# Shaping a nanobody against a Flavobacteriaceae monooxygenase

The target is an antibiotic biosynthesis monooxygenase from a Flavobacteriaceae bacterium: MHILNITFSVDPSVEEGFVSAVQQQIIPKLDHKSSLLRIHSDANTHPTFGLQIEFDSSSAVRDFKNIGLESIYQQLHTPFPNKWVSFATELEKLIP

The starting binder is a nanobody of 112 residues: EVQLVESGGGLVQAGGSLRLSCVASGITISNHLMAWYRQPPGNERDWVATIGRSWTAYADSVKGRFTVSRDNAKNTLYLQMNSLEPEDTATYYCWDFRSDIWGQGTLVTVSS

This is the structural model for those sequences.
């Protein structure tokens, strides 16, 4: 199993709205099992979250990154422009 | 079929107030994530405010002066604009997240 983890660092002023939009608007439209995690780290100065999306293969992750990832970013940009930054990391689950 | 129609724009002197309306048809906007944007003449669209079910967020430039609200019974989104400044001169657009539809805009001109 492969996981695309999208890390978001979010301006505190829009934190509640951002989390709500991901939970109520983004996740329900995904055709993949997904979860939203808060990331706790001493290094984080802003609220930080991981959106984890499950895939059957690395090729499915790459296909999603070409279209699906940009769609997520566009959907979050319009309600919260310039209030968050992100990066995506592909993870492989080694223990089933 | 699905439309958002803004109204309430016009000419107003600096320091004045206006209330913009965005009436939705073909969809029910109750509890929708929605936003107001504005496009100053010759410039790109700028974010103004976003409203969700139980929260609002504002651009720094309008915080304290503008209030976004919604009347679910009238299927209408509002933007109350107080203490208007010439820099607020723009065409104002509403947007709905679920349908990804924009209105056609309403022009606000603030004279000095």
């Amino acid at each position: 199993m492969h996981i695309l983890n999208i890390t978001f660092s979010v301006d505190p002023s829009v934190e509640e709205g951002f989390v709500s939009a991901v939970q109520q608007q983004i996740i329900p439209k995904l055709d993949h099992k997904s979860s939203l995690l808060r990331i706790h780290s001493d290094a984080n100065t802003h609220p930080t979250f991981g959106l984890q999306i499950e895939f059957d293969s690395s090729s499915a992750v790459r296909d999603f990154k070409n279209i699906g990832l940009e769609s997520i970013y566009q959907q979050l940009h319009t309600p919260f422009p310039n209030k968050w930054v992100s990066f995506a990391t592909e993870l492989e689950k080694l223990i089933p | 079929e699905v439309q958002l129609v803004e109204s309430g724009g016009g000419l107003v002197q600096a320091g004045g107030s206006l209330r913009l309306s965005c009436v939705a048809s073909g969809i029910t906007i109750s509890n929708h994530l929605m936003a107001w944007y504005r496009q100053p003449p010759g410039n790109e669209r700028d974010w103004v405010a976003t409203i969700g079910r139980s929260w609002t967020a504002y651009a720094d430039s309008v915080k304290g002066r503008f209030t976004v609200s919604r009347d679910n019974a009238k299927n209408t989104l509002y933007l109350q604009m107080n203490s208007l400044e010439p820099e607020d001169t723009a065409t104002y657009y509403c947007w709905d997240f679920r349908s990804d539809i924009w209105g056609q805009g309403t022009l606000v001109t603030v004279s000095s």

Every structure and binding outcome here is computed, and none is measured. Residues are numbered sequentially along each chain, without an antibody numbering scheme.

The site joins two largely helical stretches of the target, Ser13 to Lys29 and Gln75 to Lys83. All three of the binder's CDR loops reach it, along with framework residues Tyr37, Trp47 and Trp102. Each candidate mutates the template, our best binder so far, and is compared with it.

## Trp95 to Leu, Arg98 to Asp

In CDR3, Trp95 rests against the target's Thr78 and Pro79, while Arg98 grazes its Gln25 and Lys29. Do Leu and Asp make a better binder?

No, the prediction is a far poorer one, with no reliable placement on the target. Losing the broad ring or reversing the charge could be responsible.

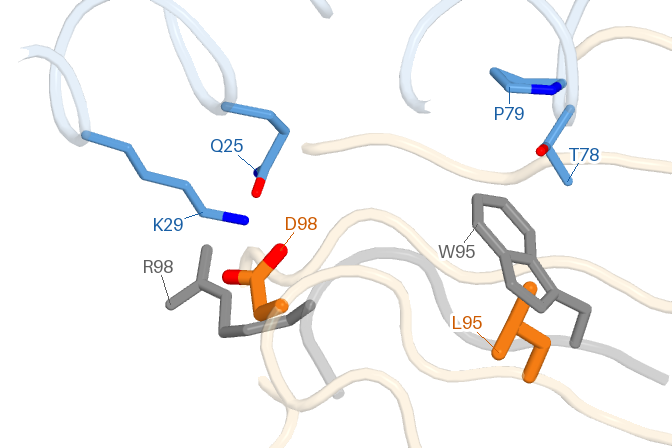
Trp95 to Leu and Arg98 to Asp, with old side chains gray, new ones orange, and target Gln25, Lys29, Thr78 and Pro79 blue. Throughout, dashed lines are the polar contacts of just the one model drawn; the text follows the consensus of the predictions, so the two can differ.

## Leu33 to Phe, Arg98 to Tyr

Leu33 in CDR1 touches the target's Ala21 and Pro79, and Arg98 skims its Gln25 and Lys29. Should we prioritize a candidate with aromatic rings at both positions?

No, predicted binding falls sharply, and no clear binding mode emerges. Crowding by either ring is a possible cause.

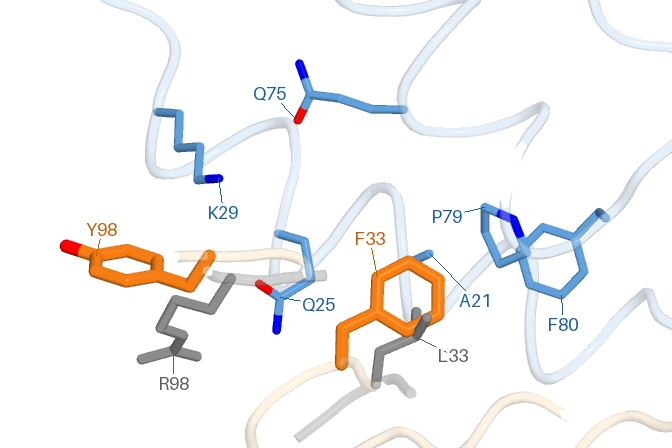
Leu33 to Phe and Arg98 to Tyr, with target Ala21, Gln25, Lys29 and Pro79.

## Thr50 to Tyr, Trp95 to His

Thr50 in CDR2 lies against the target's Pro79 and hydrogen-bonds to its backbone, while Trp95 covers target Thr78 and Pro79. What is the impact of Tyr and His?

Computed binding strength decreases greatly, leaving the complex uncertain. Tyr may be too long to keep the backbone bond, and His offers less nonpolar surface than Trp.

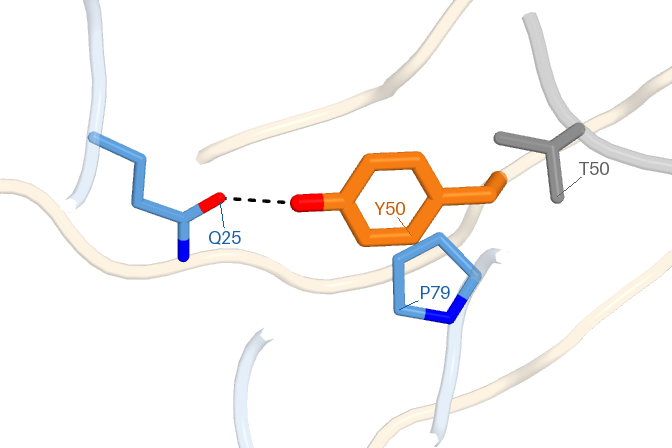
Thr50 to Tyr, with target Gln25 and Pro79.

## Trp55 to Arg

Trp55 in CDR2 lies across the target's Glu16, Gly17 and Phe80. Is it true that Arg here binds less tightly?

True, it is predicted to bind far less tightly, with no dependable pose. The nearby glutamate might seem to invite a positive charge, but this lone mutation suggests that the patch prefers a broad aromatic face.

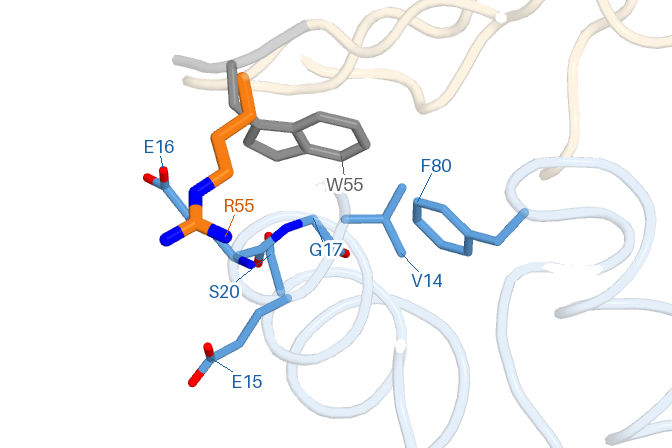
Trp55 to Arg, laid onto the template's pose, with target Glu16, Gly17, Ser20 and Phe80.

## Ala57 to His

Ala57 in CDR2 only just reaches the target's Val14. Does His help or hurt?

It helps predicted binding greatly. His57 rests on Val14 and hydrogen-bonds to the target backbone at Ser13 and Gly17. The binder's Trp55 also gains packing and a hydrogen bond with target Ser20. The polar ring probably spans a gap that a methyl group cannot. This candidate becomes the template.

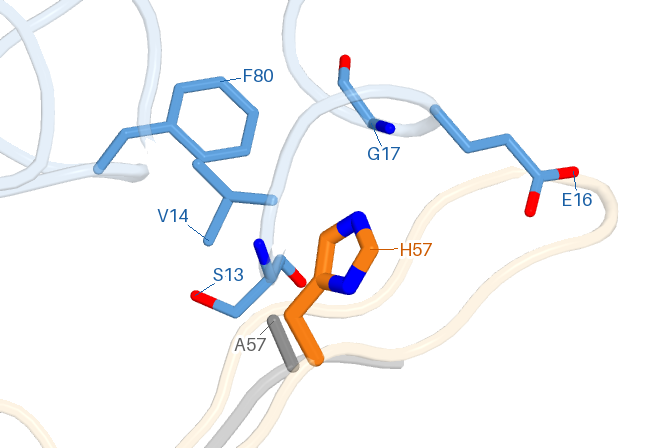
Ala57 to His, with target Ser13, Val14 and Gly17.

## Arg53 to Gly, His57 to Ala

Arg53 in CDR2 has no lasting target contact, whereas His57 engages the target's Ser13, Val14 and Gly17. Is the version with Gly and Ala a better binder?

No, it is modelled as much poorer. Gly53 stays out of contact, and Ala57 merely brushes Val14. The binder's Leu33 also loses target Ala21, and Trp55 loses target Glu16. The missing His57 hydrogen bonds are a likely cause, though Gly may also loosen the loop.

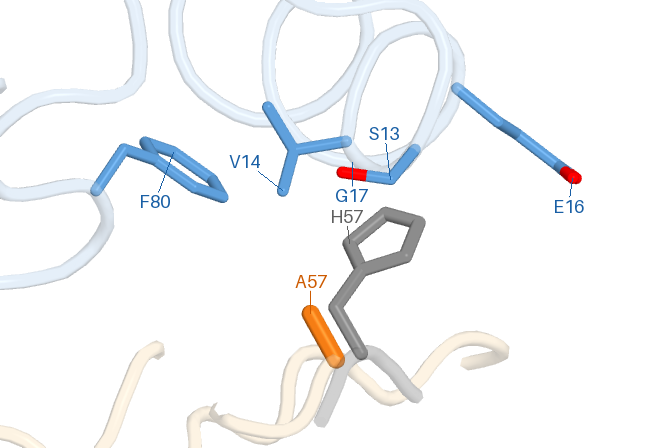
His57 to Ala, with target Ser13, Val14, Glu16 and Gly17.

## Leu33 to Ala, Trp55 to Ile

Leu33 meets the target's Ala21 and Pro79, and Trp55 now spans its Glu16, Gly17, Ser20 and Phe80. Do the smaller Ala and Ile deserve priority?

No, expected binding drops steeply, and the binder finds no convincing position. Both replacements are nonpolar, so hydrophobicity without the matching size and shape seems insufficient.

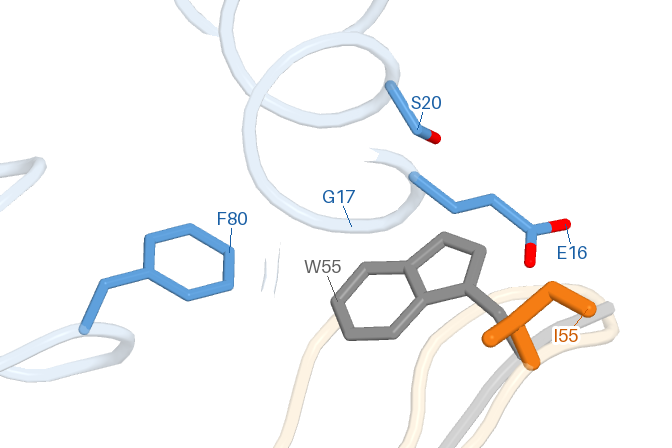
Trp55 to Ile, laid onto the template's pose, with target Glu16, Gly17, Ser20 and Phe80.

## Leu33 to Ala, Trp55 to Glu

Take the same two residues, with the same contacts. How does binding respond when Ala33 is paired with Glu55?

Predicted strength decreases greatly, again without a trustworthy pose. Both positions give up nonpolar surface, and the target's Glu16 may repel the new negative charge.

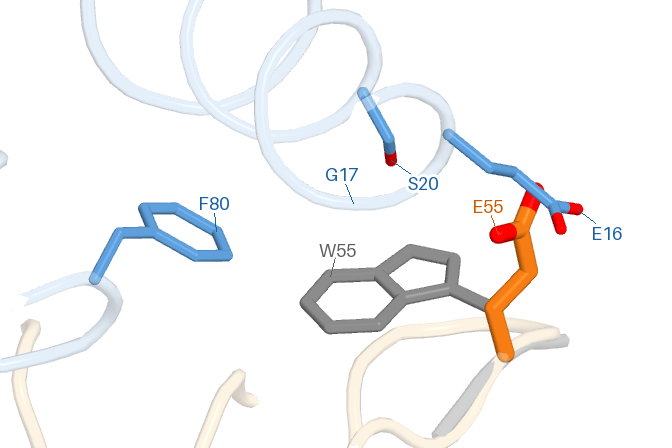
Trp55 to Glu, laid onto the template's pose, with target Glu16, Gly17, Ser20 and Phe80.

## Leu33 to Ile, His57 to Ala

Leu33 sits against the target's Ala21 and Pro79, while His57 bonds to its backbone at Ser13 and Gly17. True or false: does the Ile and Ala candidate bind less tightly?

True, its computed binding is weaker. Ile33 keeps only Ala21, while the binder's Phe97 picks up Pro79. Ala57 touches target Val14 but lacks the hydrogen bonds, which plausibly explains the decline.

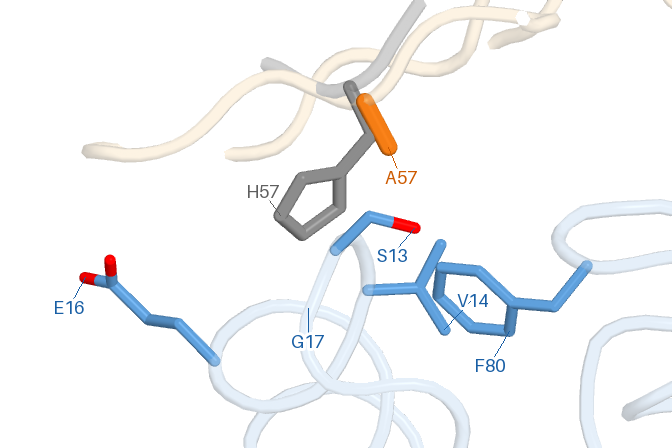
His57 to Ala, with target Ser13, Val14 and Gly17.

## Leu33 to Ile, Arg98 to Lys

Leu33 contacts the target's Ala21 and Pro79, and Arg98 has no steady partner in this template. Do Ile and Lys help or hurt?

They help, according to the prediction. Ile33 again keeps Ala21 as the binder's Phe97 takes up Pro79, and Lys98 lightly touches target Gln25 and Lys29. Ile's different branching may let its neighbour settle better, but neither mutation is tested alone. Both enter the template.

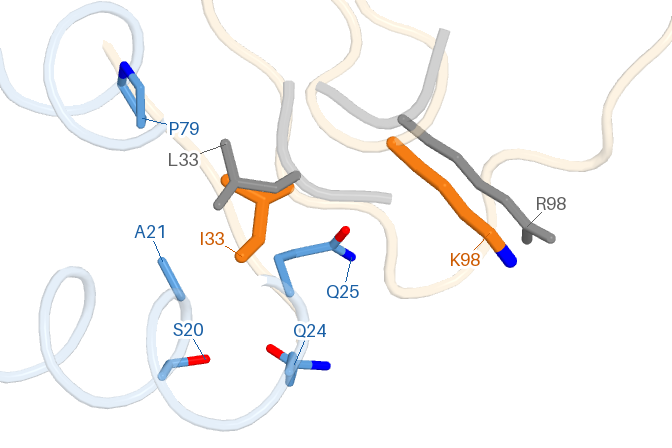
Leu33 to Ile and Arg98 to Lys, with target Ala21, Gln25 and Pro79.

## His32 to Asp, Phe97 to Met

His32 in CDR1 makes no persistent contact, while Phe97 in CDR3 leans on the target's Gln25, Gln75 and Pro79. Do Asp and Met give a better binder?

Yes, it is predicted to be better. Met97 keeps Gln25 and Gln75 and trades Pro79 for target Ala21. Its flexible chain may fit between the helices more easily than a rigid ring. Asp32 has no steady contact, though an indirect contribution remains possible. Both mutations carry forward.

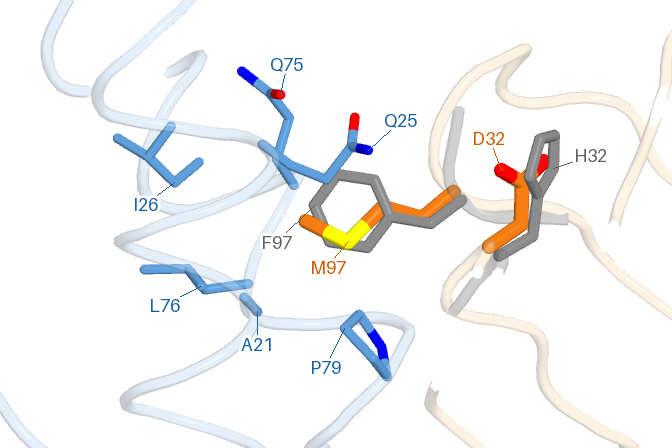
Phe97 to Met and His32 to Asp, with target Ala21, Gln25, Gln75 and Pro79.

## Thr50 to Ser, Trp95 to Tyr

Thr50 bonds to the backbone of the target's Pro79, and Trp95 covers that proline and target Thr78. Should these conservative mutations, to Ser and Tyr, get priority?

No, modelled binding falls. Ser50 preserves both bond and packing, but Tyr95 reaches only Thr78. The smaller ring may be the costlier change, even though the binder's Ile33 now touches Pro79.

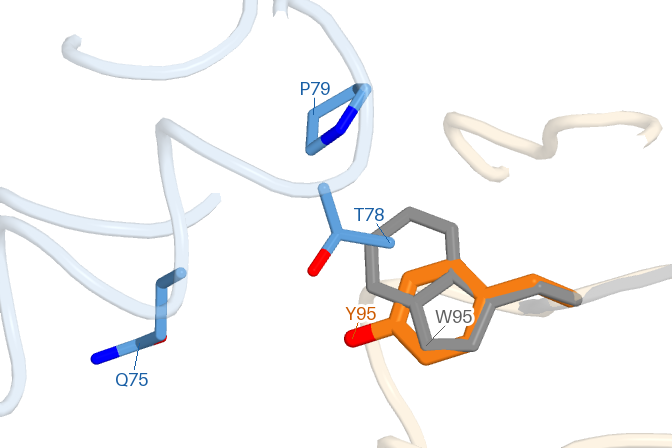
Trp95 to Tyr, with target Gln75, Thr78 and Pro79.

## Trp55 to Gln, His57 to Asn

Trp55 covers the target's Glu16, Gly17, Ser20 and Phe80, and His57 holds its Ser13, Val14 and Gly17. What is the effect of exchanging both rings for amides?

Expected binding strength decreases sharply. Gln55 bonds to the Gly17 backbone but loses the ring's packing, and Asn57 retains only Ser13 and Val14. Elsewhere, the binder's Ile33 gains target Pro79 and Phe80, and its Ser54 bonds to target Glu16. These additions apparently cannot replace what the rings supply.

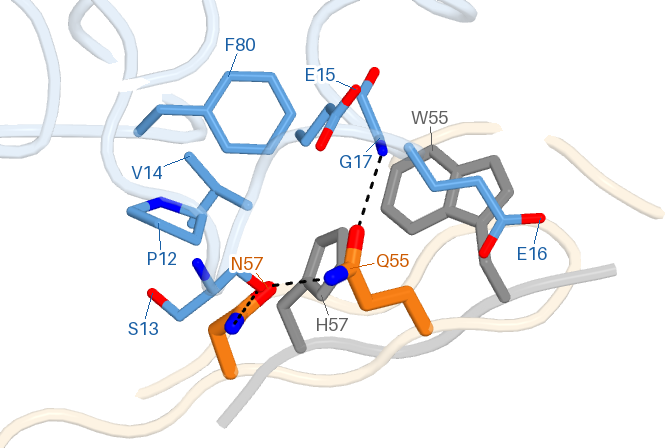
Trp55 to Gln and His57 to Asn, with target Ser13, Val14, Glu16, Gly17 and Phe80.

## Ile33 to His, Ser54 to Asp

Ile33 rests on the target's Ala21, and Ser54 in CDR2 grazes its Glu16. Is it true that His and Asp loosen binding?

True, and by a wide predicted margin, with no settled arrangement of the complex. His brings polarity to a nonpolar contact, and Asp may repel Glu16, so either could contribute.

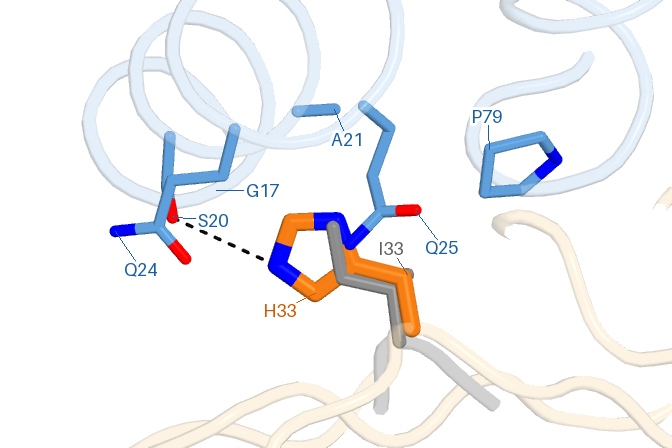
Ile33 to His, with target Ser20, Ala21 and Pro79.

## Thr50 to Trp, Met97 to Val

Thr50 holds the target's Pro79 backbone, while Met97 reaches its Ala21, Gln25 and Gln75. Do Trp and Val help or hurt?

They hurt computed binding badly, and the pose is too uncertain to read contacts from. Trp removes a hydroxyl and may crowd the proline, while Val may lack Met's reach.

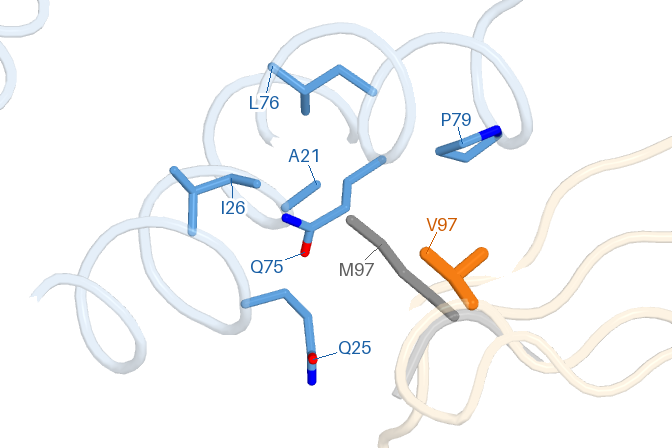
Met97 to Val, laid onto the template's pose, with target Ala21, Gln25 and Gln75.

## Asn31 to Asp, Ile33 to His

In CDR1, Asn31 brushes the target's Gln24, and Ile33 sits on its Ala21. Is the candidate with Asp and His a better binder?

No, it is predicted to be far poorer. Asp31 has no steady partner, yet His33 lies against target Ser20 and Ala21, so contacts alone do not explain the drop. Burying a polar ring without a hydrogen bond may be costly.

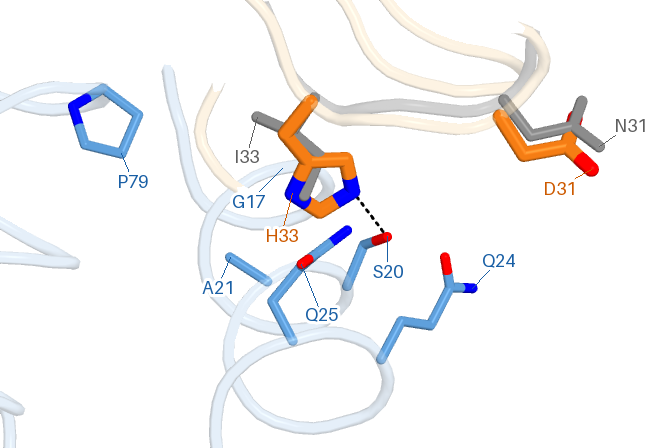
Ile33 to His and Asn31 to Asp, with target Ser20, Ala21 and Gln24.

## What this target wants from a binder

The best design overall combines His32 to Asp, Leu33 to Ile, Ala57 to His, Phe97 to Met and Arg98 to Lys: EVQLVESGGGLVQAGGSLRLSCVASGITISNDIMAWYRQPPGNERDWVATIGRSWTHYADSVKGRFTVSRDNAKNTLYLQMNSLEPEDTATYYCWDMKSDIWGQGTLVTVSS

It is predicted to bind far better than the starting nanobody, through a confidently modelled interface.

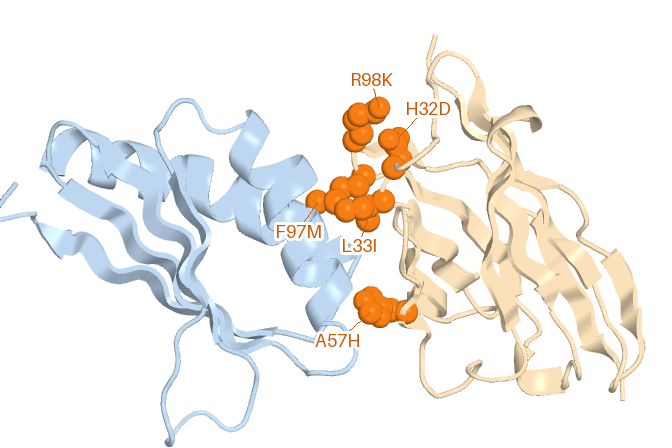
The whole final complex, with the target pale blue, the binder pale orange and side chains that differ from the start as orange spheres.

The predictions favor two rings in CDR2. Trp55 spreads over the target's Glu16, Gly17, Ser20 and Phe80 and hydrogen-bonds to Ser20, while His57 bonds to the target backbone at Ser13 and Gly17. These are the firmest lessons, since a single mutation tests each position.

Around the target's Thr78 and Pro79, they favor a small hydroxyl-bearing residue at binder position 50 and a broad Trp at 95. The framework adds contacts that no candidate tests: Tyr37 bonds to the backbone of target Thr78, Trp102 rests against that threonine, and Trp47 meets target Pro81.

Near the target's Ala21 and Gln25, the favored binder residues are a medium-sized aliphatic Ile33, a flexible Met97 and Lys98 at the edge, although all three arrive in paired mutations.

The predictions argue against replacing Trp55 or shrinking His57. More tentatively, because the evidence comes from pairs, they also disfavor bulky rings at binder position 50, smaller side chains at 95, and Ala, Phe or His at 33.